A minibinder against the catalytic domain of SpvB

The starting design was a 75-residue minibinder, three helices followed by a strand, set against the mART core domain of the mono(ADP-ribosyl)transferase SpvB from Salmonella choleraesuis.

Target sequence: PMMGGNSSRPKSKWAIVEESKQIQALRYYSAQGYSVINKYLRGDDYPETQAKETLLSRDYLSTNEPSDEEFKNAMSVYINDIAEGLSSLPETDHRVVYRGLKLDKPALSDVLKEYTTIGNIIIDKAFMSTSPDKAWINDTILNIYLEKGHKGRILGDVAHFKGEAEMLFPPNTKLKIESIVNCGSQDFASQLSKLRLSDDATAD

Starting binder: MEKVKITEEELKEILKEKDAQKIKEKLVEKFGKRLSEDDKKFILEKAKIIVDEAKENGMEPKDPPPNVIKAKYLN

Predicted structure:
Amino acid sequence: PMMGGNSSRPKSKWAIVEESKQIQALRYYSAQGYSVINKYLRGDDYPETQAKETLLSRDYLSTNEPSDEEFKNAMSVYINDIAEGLSSLPETDHRVVYRGLKLDKPALSDVLKEYTTIGNIIIDKAFMSTSPDKAWINDTILNIYLEKGHKGRILGDVAHFKGEAEMLFPPNTKLKIESIVNCGSQDFASQLSKLRLSDDATAD
Amino acid sequence: MEKVKITEEELKEILKEKDAQKIKEKLVEKFGKRLSEDDKKFILEKAKIIVDEAKENGMEPKDPPPNVIKAKYLN
């Protein structure tokens, strides 16, 4: 039977304690769904069959032959449930989080320029995964400085992998590029190229 | 006057050091020449910046330091 929402039988406080549909969606996202959902949000090629199976198994679709509109609506509702589950988690007072990116491929040169142009505003259309404790080891590390009231949430018990602290941000997070420190390679090499070796065949 | 030349791959190998003094020593040795004390100081100062940023980001001592992009979250 339908849960108590009718006027003659108010719901108990303990019925409210049950894990919400939104938290269930977030758990599934963390365990299995992140790759498909984030590819979909970014407009990348994504495994459509797996997406439909997820929507069916999580009761966002009632048919395995949805129209294009039915599919998009189901994805939108599912993604919104994930985002609402995320927003229901406690706010944090972290001031910096870290995100590793692999950007040293030729096909990603435009993306790298976007991230390395001071003043640019980056919008990540997908859920954005970060860590408060340690930057992931990749060729590019994004140090993200947070203000009070930010929408990032530590996943905690919802996270599939409990051993890593993860702060997740909802879709369409905006970042302003403030500065770049090219710790490794091209900037330092450029600065070194400004040095002049004296002509010194002997130490004297 | 001859400019200092180093390839990106050579520099990446040297930057696997996480000790700024060792990075300086390898760069000075790589150029095989007597650098001025000002040049050595410049090299050490840049190496310290790189090592400090790598440590702030939890880099392993043997990894080459990444590019670090500092960004502000917008509400």

The binder's strand, from about N67 to Y73, lay between two target strands, making backbone hydrogen bonds along D139 to Y145 on one side and K174 to V181 on the other. Its first and third helices rested against the target's F188, L192 and L195. All structures and effects described here were computed from predicted interfaces, not measured. Each step mutated the best design so far, called the template.

When R34→H and A71→T were introduced, binding was predicted to weaken slightly. Binder R34 had only grazed target T202, while A71 had paired through its backbone with target N143 and Y145. The variant could not be placed reliably. Threonine's hydroxyl may have suited the nonpolar surroundings of position 71 poorly, but neither mutation was tested alone, and neither was kept.

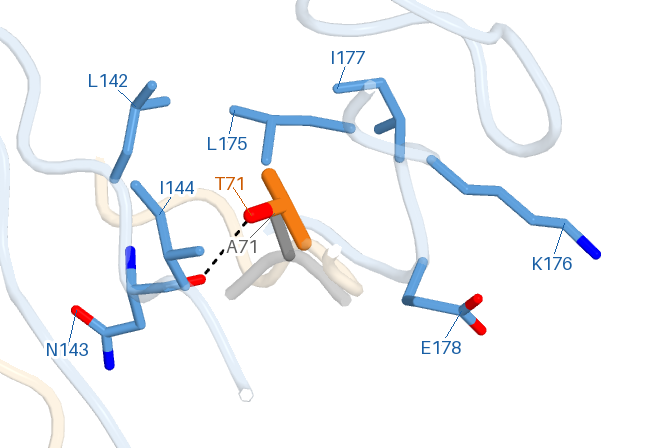
A71→T, with the old side chain gray, the new one orange, and target residues including L142, I144, L175 and I177 blue. In every panel, a dashed line is a polar contact in that particular model; a bond that most other predictions lack is treated as absent in the text.

The V4→K variant looked like neither a better nor a worse binder in the model. Neither side chain held a steady target contact from this loop position. The pose shifted, bringing binder K3 against target S198 and A201 and parting binder Y73 from target L175. The template was unchanged.

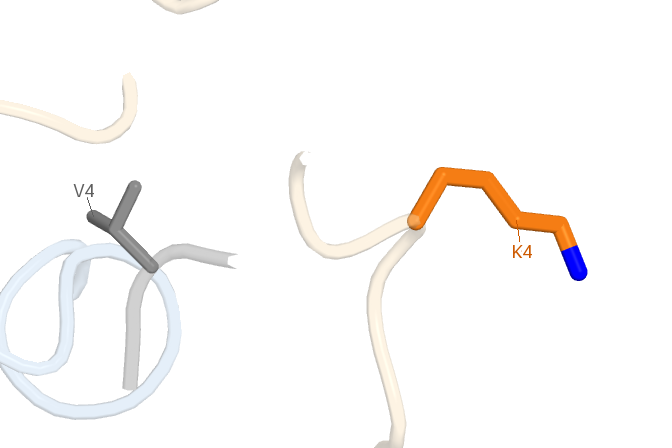
V4→K, with the old binder laid onto the new pose and no target residue near enough to draw.

Where E2→K, N67→Q and Y73→E were made, predicted affinity slipped, and the set was dropped. Binder E2 had merely brushed target R196, and N67 had paired with target D139 and I141. Binder Y73 had nestled among target L146, H150, F169, T173 and L175. No dependable pose emerged, but a carboxylate replacing an aromatic ring in that largely nonpolar site was a plausible cause.

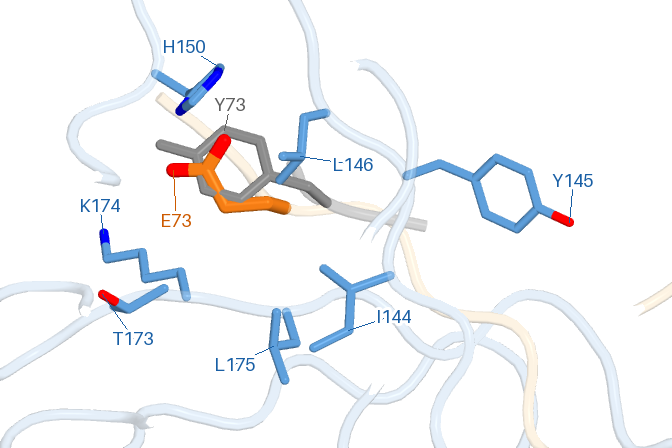
Y73→E beside target L146, H150, T173 and L175.

The K12→H variant was predicted to bind about as well as the template and was not retained. Both side chains only skimmed target S185, so their chemistry probably mattered little. A shift in pose brought the binder's first two residues against target R196, L197 and S198, without evident benefit.

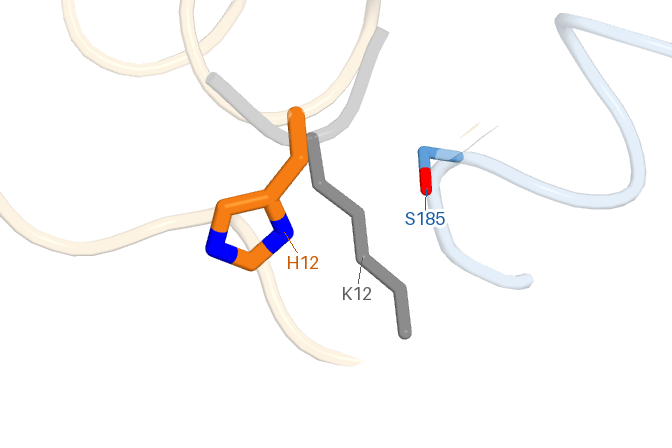
K12→H beside target S185.

Per the model, L27→F, K72→M and Y73→M together probably lowered affinity. Binder L27 had no steady target contact, K72 had formed a salt bridge with target E147, and Y73 had occupied the site by target F169. No reliable pose was found. Methionine could supply neither the charge nor the ring, and either loss might have mattered. The starting design remained the template.

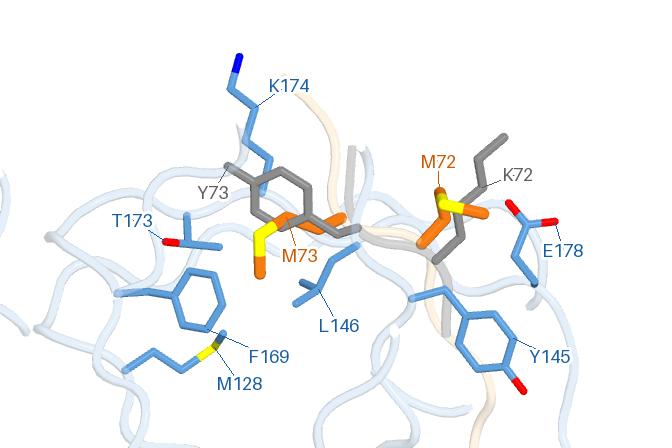
Y73→M and K72→M, with target residues including L146, F169, K174 and E178.

Carrying A71→I, the binder was predicted to bind slightly better, and it became the template. Isoleucine kept the backbone bonds to target N143 and Y145 and reached target L142, I144, L175 and I177, apparently filling hydrophobic space that alanine had left open. The pose also shifted, setting binder F31 and R34 against target L197.

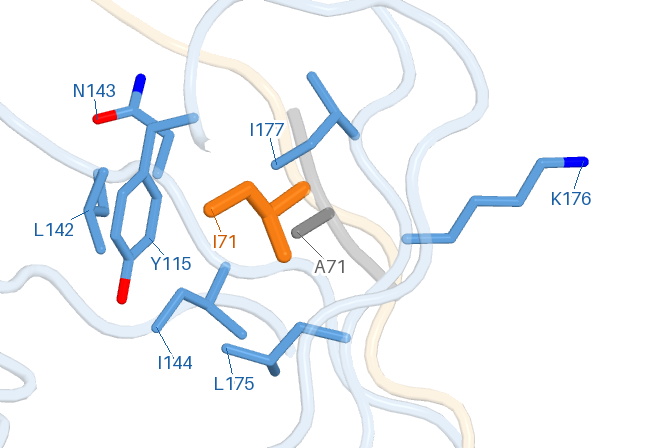
A71→I among target L142, I144, L175 and I177.

When V4→I, K70→R and I71→A were introduced, binding was expected to stay about the same. Binder I4 added packing and a backbone bond with target L195, and R70 added a hydrogen bond to target Y145, while the return to alanine gave up the hydrophobic contacts of I71. Gains and losses may have cancelled, and the template stood.

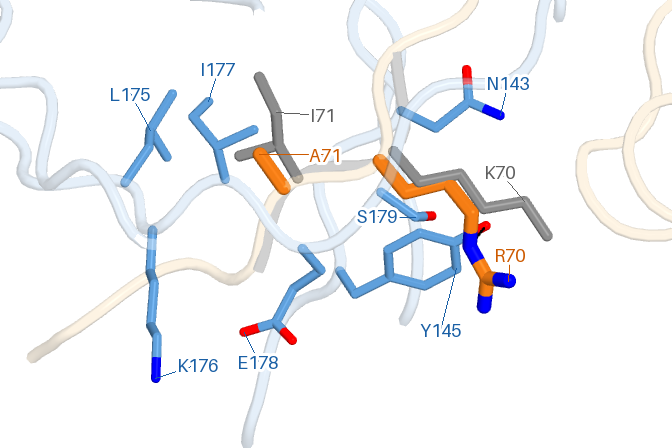
I71→A and K70→R, with target residues including Y145, L175, I177 and E178.

The variant with V4→I, P64→I and I69→V looked like a better binder in the model. Binder V4 had touched target L197, whereas I4 also reached L192 and L195 and bonded to the latter's backbone. Binder I64 met target C183, where proline had made no lasting contact. Binder V69 kept its strand pairing and its contacts with target L142 and I177, exchanging Y115 and T140 for I180. Added nonpolar packing probably helped, though no single mutation could be credited. All three entered the template.

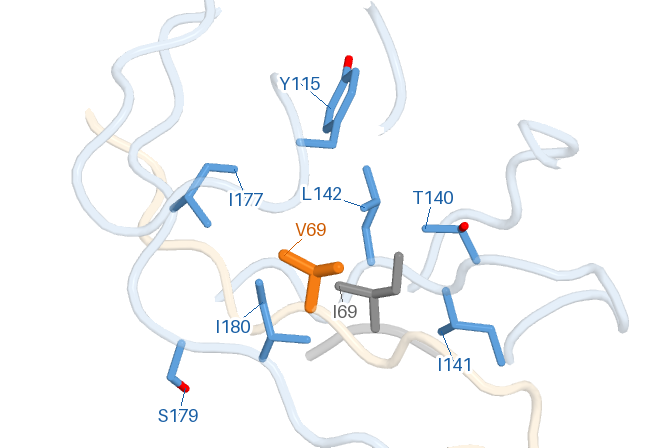
I69→V among target Y115, T140, L142, I177 and I180.

Where L11→F, P65→H and V69→R were made, predicted affinity fell sharply, and none was kept. Binder L11 had fitted against target S185, F188, A189 and L192, and P65 against target N138, D139 and I141. With no trustworthy pose, the cause remained uncertain. Arginine at 69 would have forced a long, charged side chain among target L142, I177 and I180, although the other mutations may also have crowded their sites.

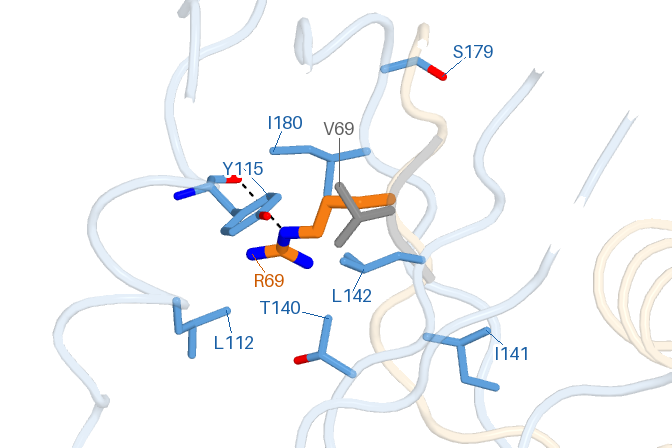
V69→R, with target residues including L112, Y115, L142 and I180.

The P66→H variant bound about as well as the template in the prediction and was set aside. Proline had leaned on target D139, while histidine made backbone bonds with target D139, C183 and G184 and touched Q186 and D187. The binder's third helix meanwhile lost contacts with target Y98 and C183, perhaps offsetting the gain.

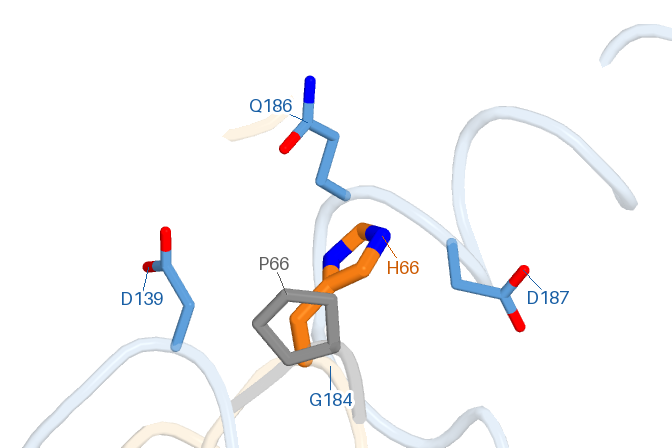
P66→H beside target D139, G184, Q186 and D187.

Per the model, N67→H probably did not alter affinity. Histidine preserved the backbone bonds to target D139 and I141 and the contact with T140, and additionally touched L112. That extra packing seemed to count for little, and the template was unchanged.

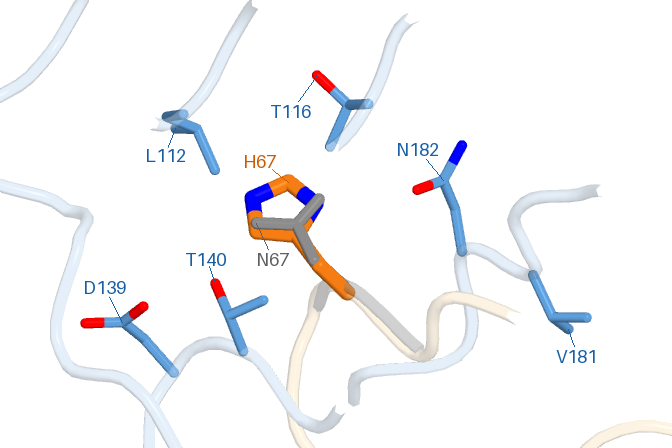
N67→H, with target residues including L112, D139, T140 and N182.

Carrying K46→Y and N67→H, the binder was predicted to bind far better, and both were adopted. In the third helix, K46 had formed a salt bridge with target D187, hydrogen-bonded to N182 and Q191, and touched F188. Tyrosine lay against target C183, D187 and F188 and hydrogen-bonded to D187, its ring and hydroxyl plausibly suiting this mixed surface. Binder H67 now also hydrogen-bonded to target D104 and N182. Since N67→H alone had been neutral, the gain appeared to require Y46, acting either by itself or with the histidine.

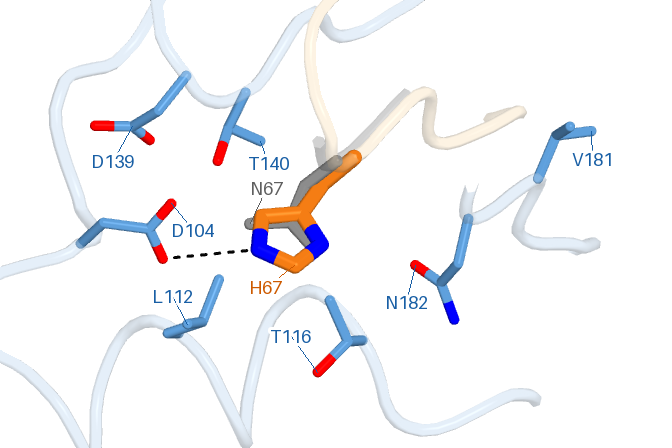
N67→H, with target residues including D104, L112, T140 and N182.

When K33→N was introduced, binding was predicted to improve slightly, and the mutation was carried forward. Lysine had made no stable target contact, and asparagine scarcely reached target A201, so direct contacts explained little. Neighbouring binder R34 gained a backbone hydrogen bond to target S198, suggesting a small adjustment of the loop.

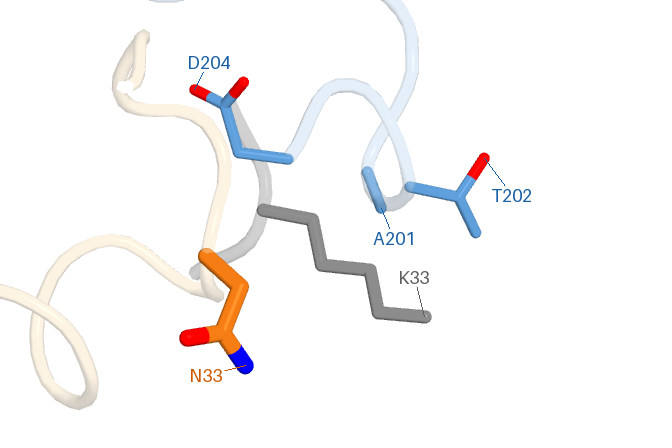
K33→N near target A201, T202 and D204.

The V69→T variant looked like a worse binder in the model and was discarded. Threonine kept the strand pairing and the contact with target I177 and hydrogen-bonded to the backbone of target Y115, but lost contact with L142. Elsewhere, binder I6 parted from target L192. As valine and threonine are similar in shape, the new bond probably failed to repay the cost of burying a hydroxyl.

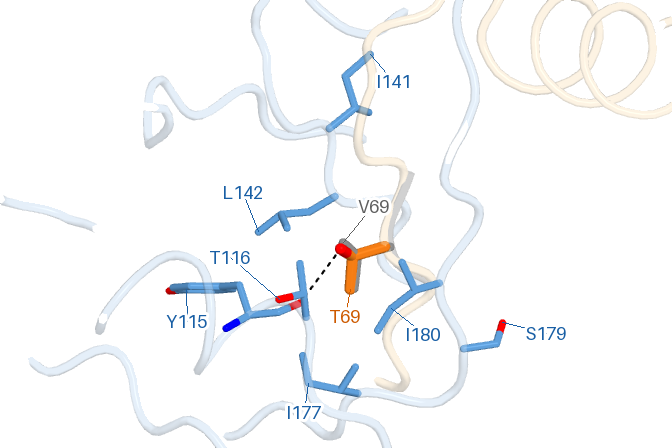
V69→T among target Y115, L142, I177 and I180.

The best design carried V4→I, K33→N, K46→Y, P64→I, N67→H, I69→V and A71→I. It was predicted to bind far better than the starting design, with a confidently modelled interface.

Final binder: MEKIKITEEELKEILKEKDAQKIKEKLVEKFGNRLSEDDKKFILEYAKIIVDEAKENGMEPKDIPPHVVKIKYLN

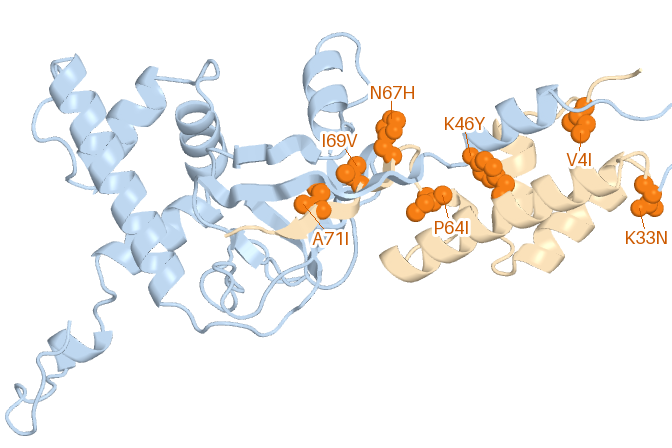
The whole final complex, with the target pale blue, the binder pale orange, and side chains that differ from the start as orange spheres.

Overall, the predictions favored a binder strand paired on both edges with the target, with aliphatic side chains facing target L142 and I177: valine or isoleucine at binder position 69, and isoleucine slightly ahead of alanine at 71. They also favored nonpolar cover for target F188, L192, L195 and L197, supplied by binder I4, L11, L15 and I43. The largest gain came with binder Y46 against target C183, D187 and F188, accompanied by H67. Single changes at binder positions 12 and 66 made little difference. The clearest thing to avoid was a polar side chain at 69. Replacing binder Y73 or placing threonine at 71 also appeared unfavorable, though that evidence came only from steps with several mutations.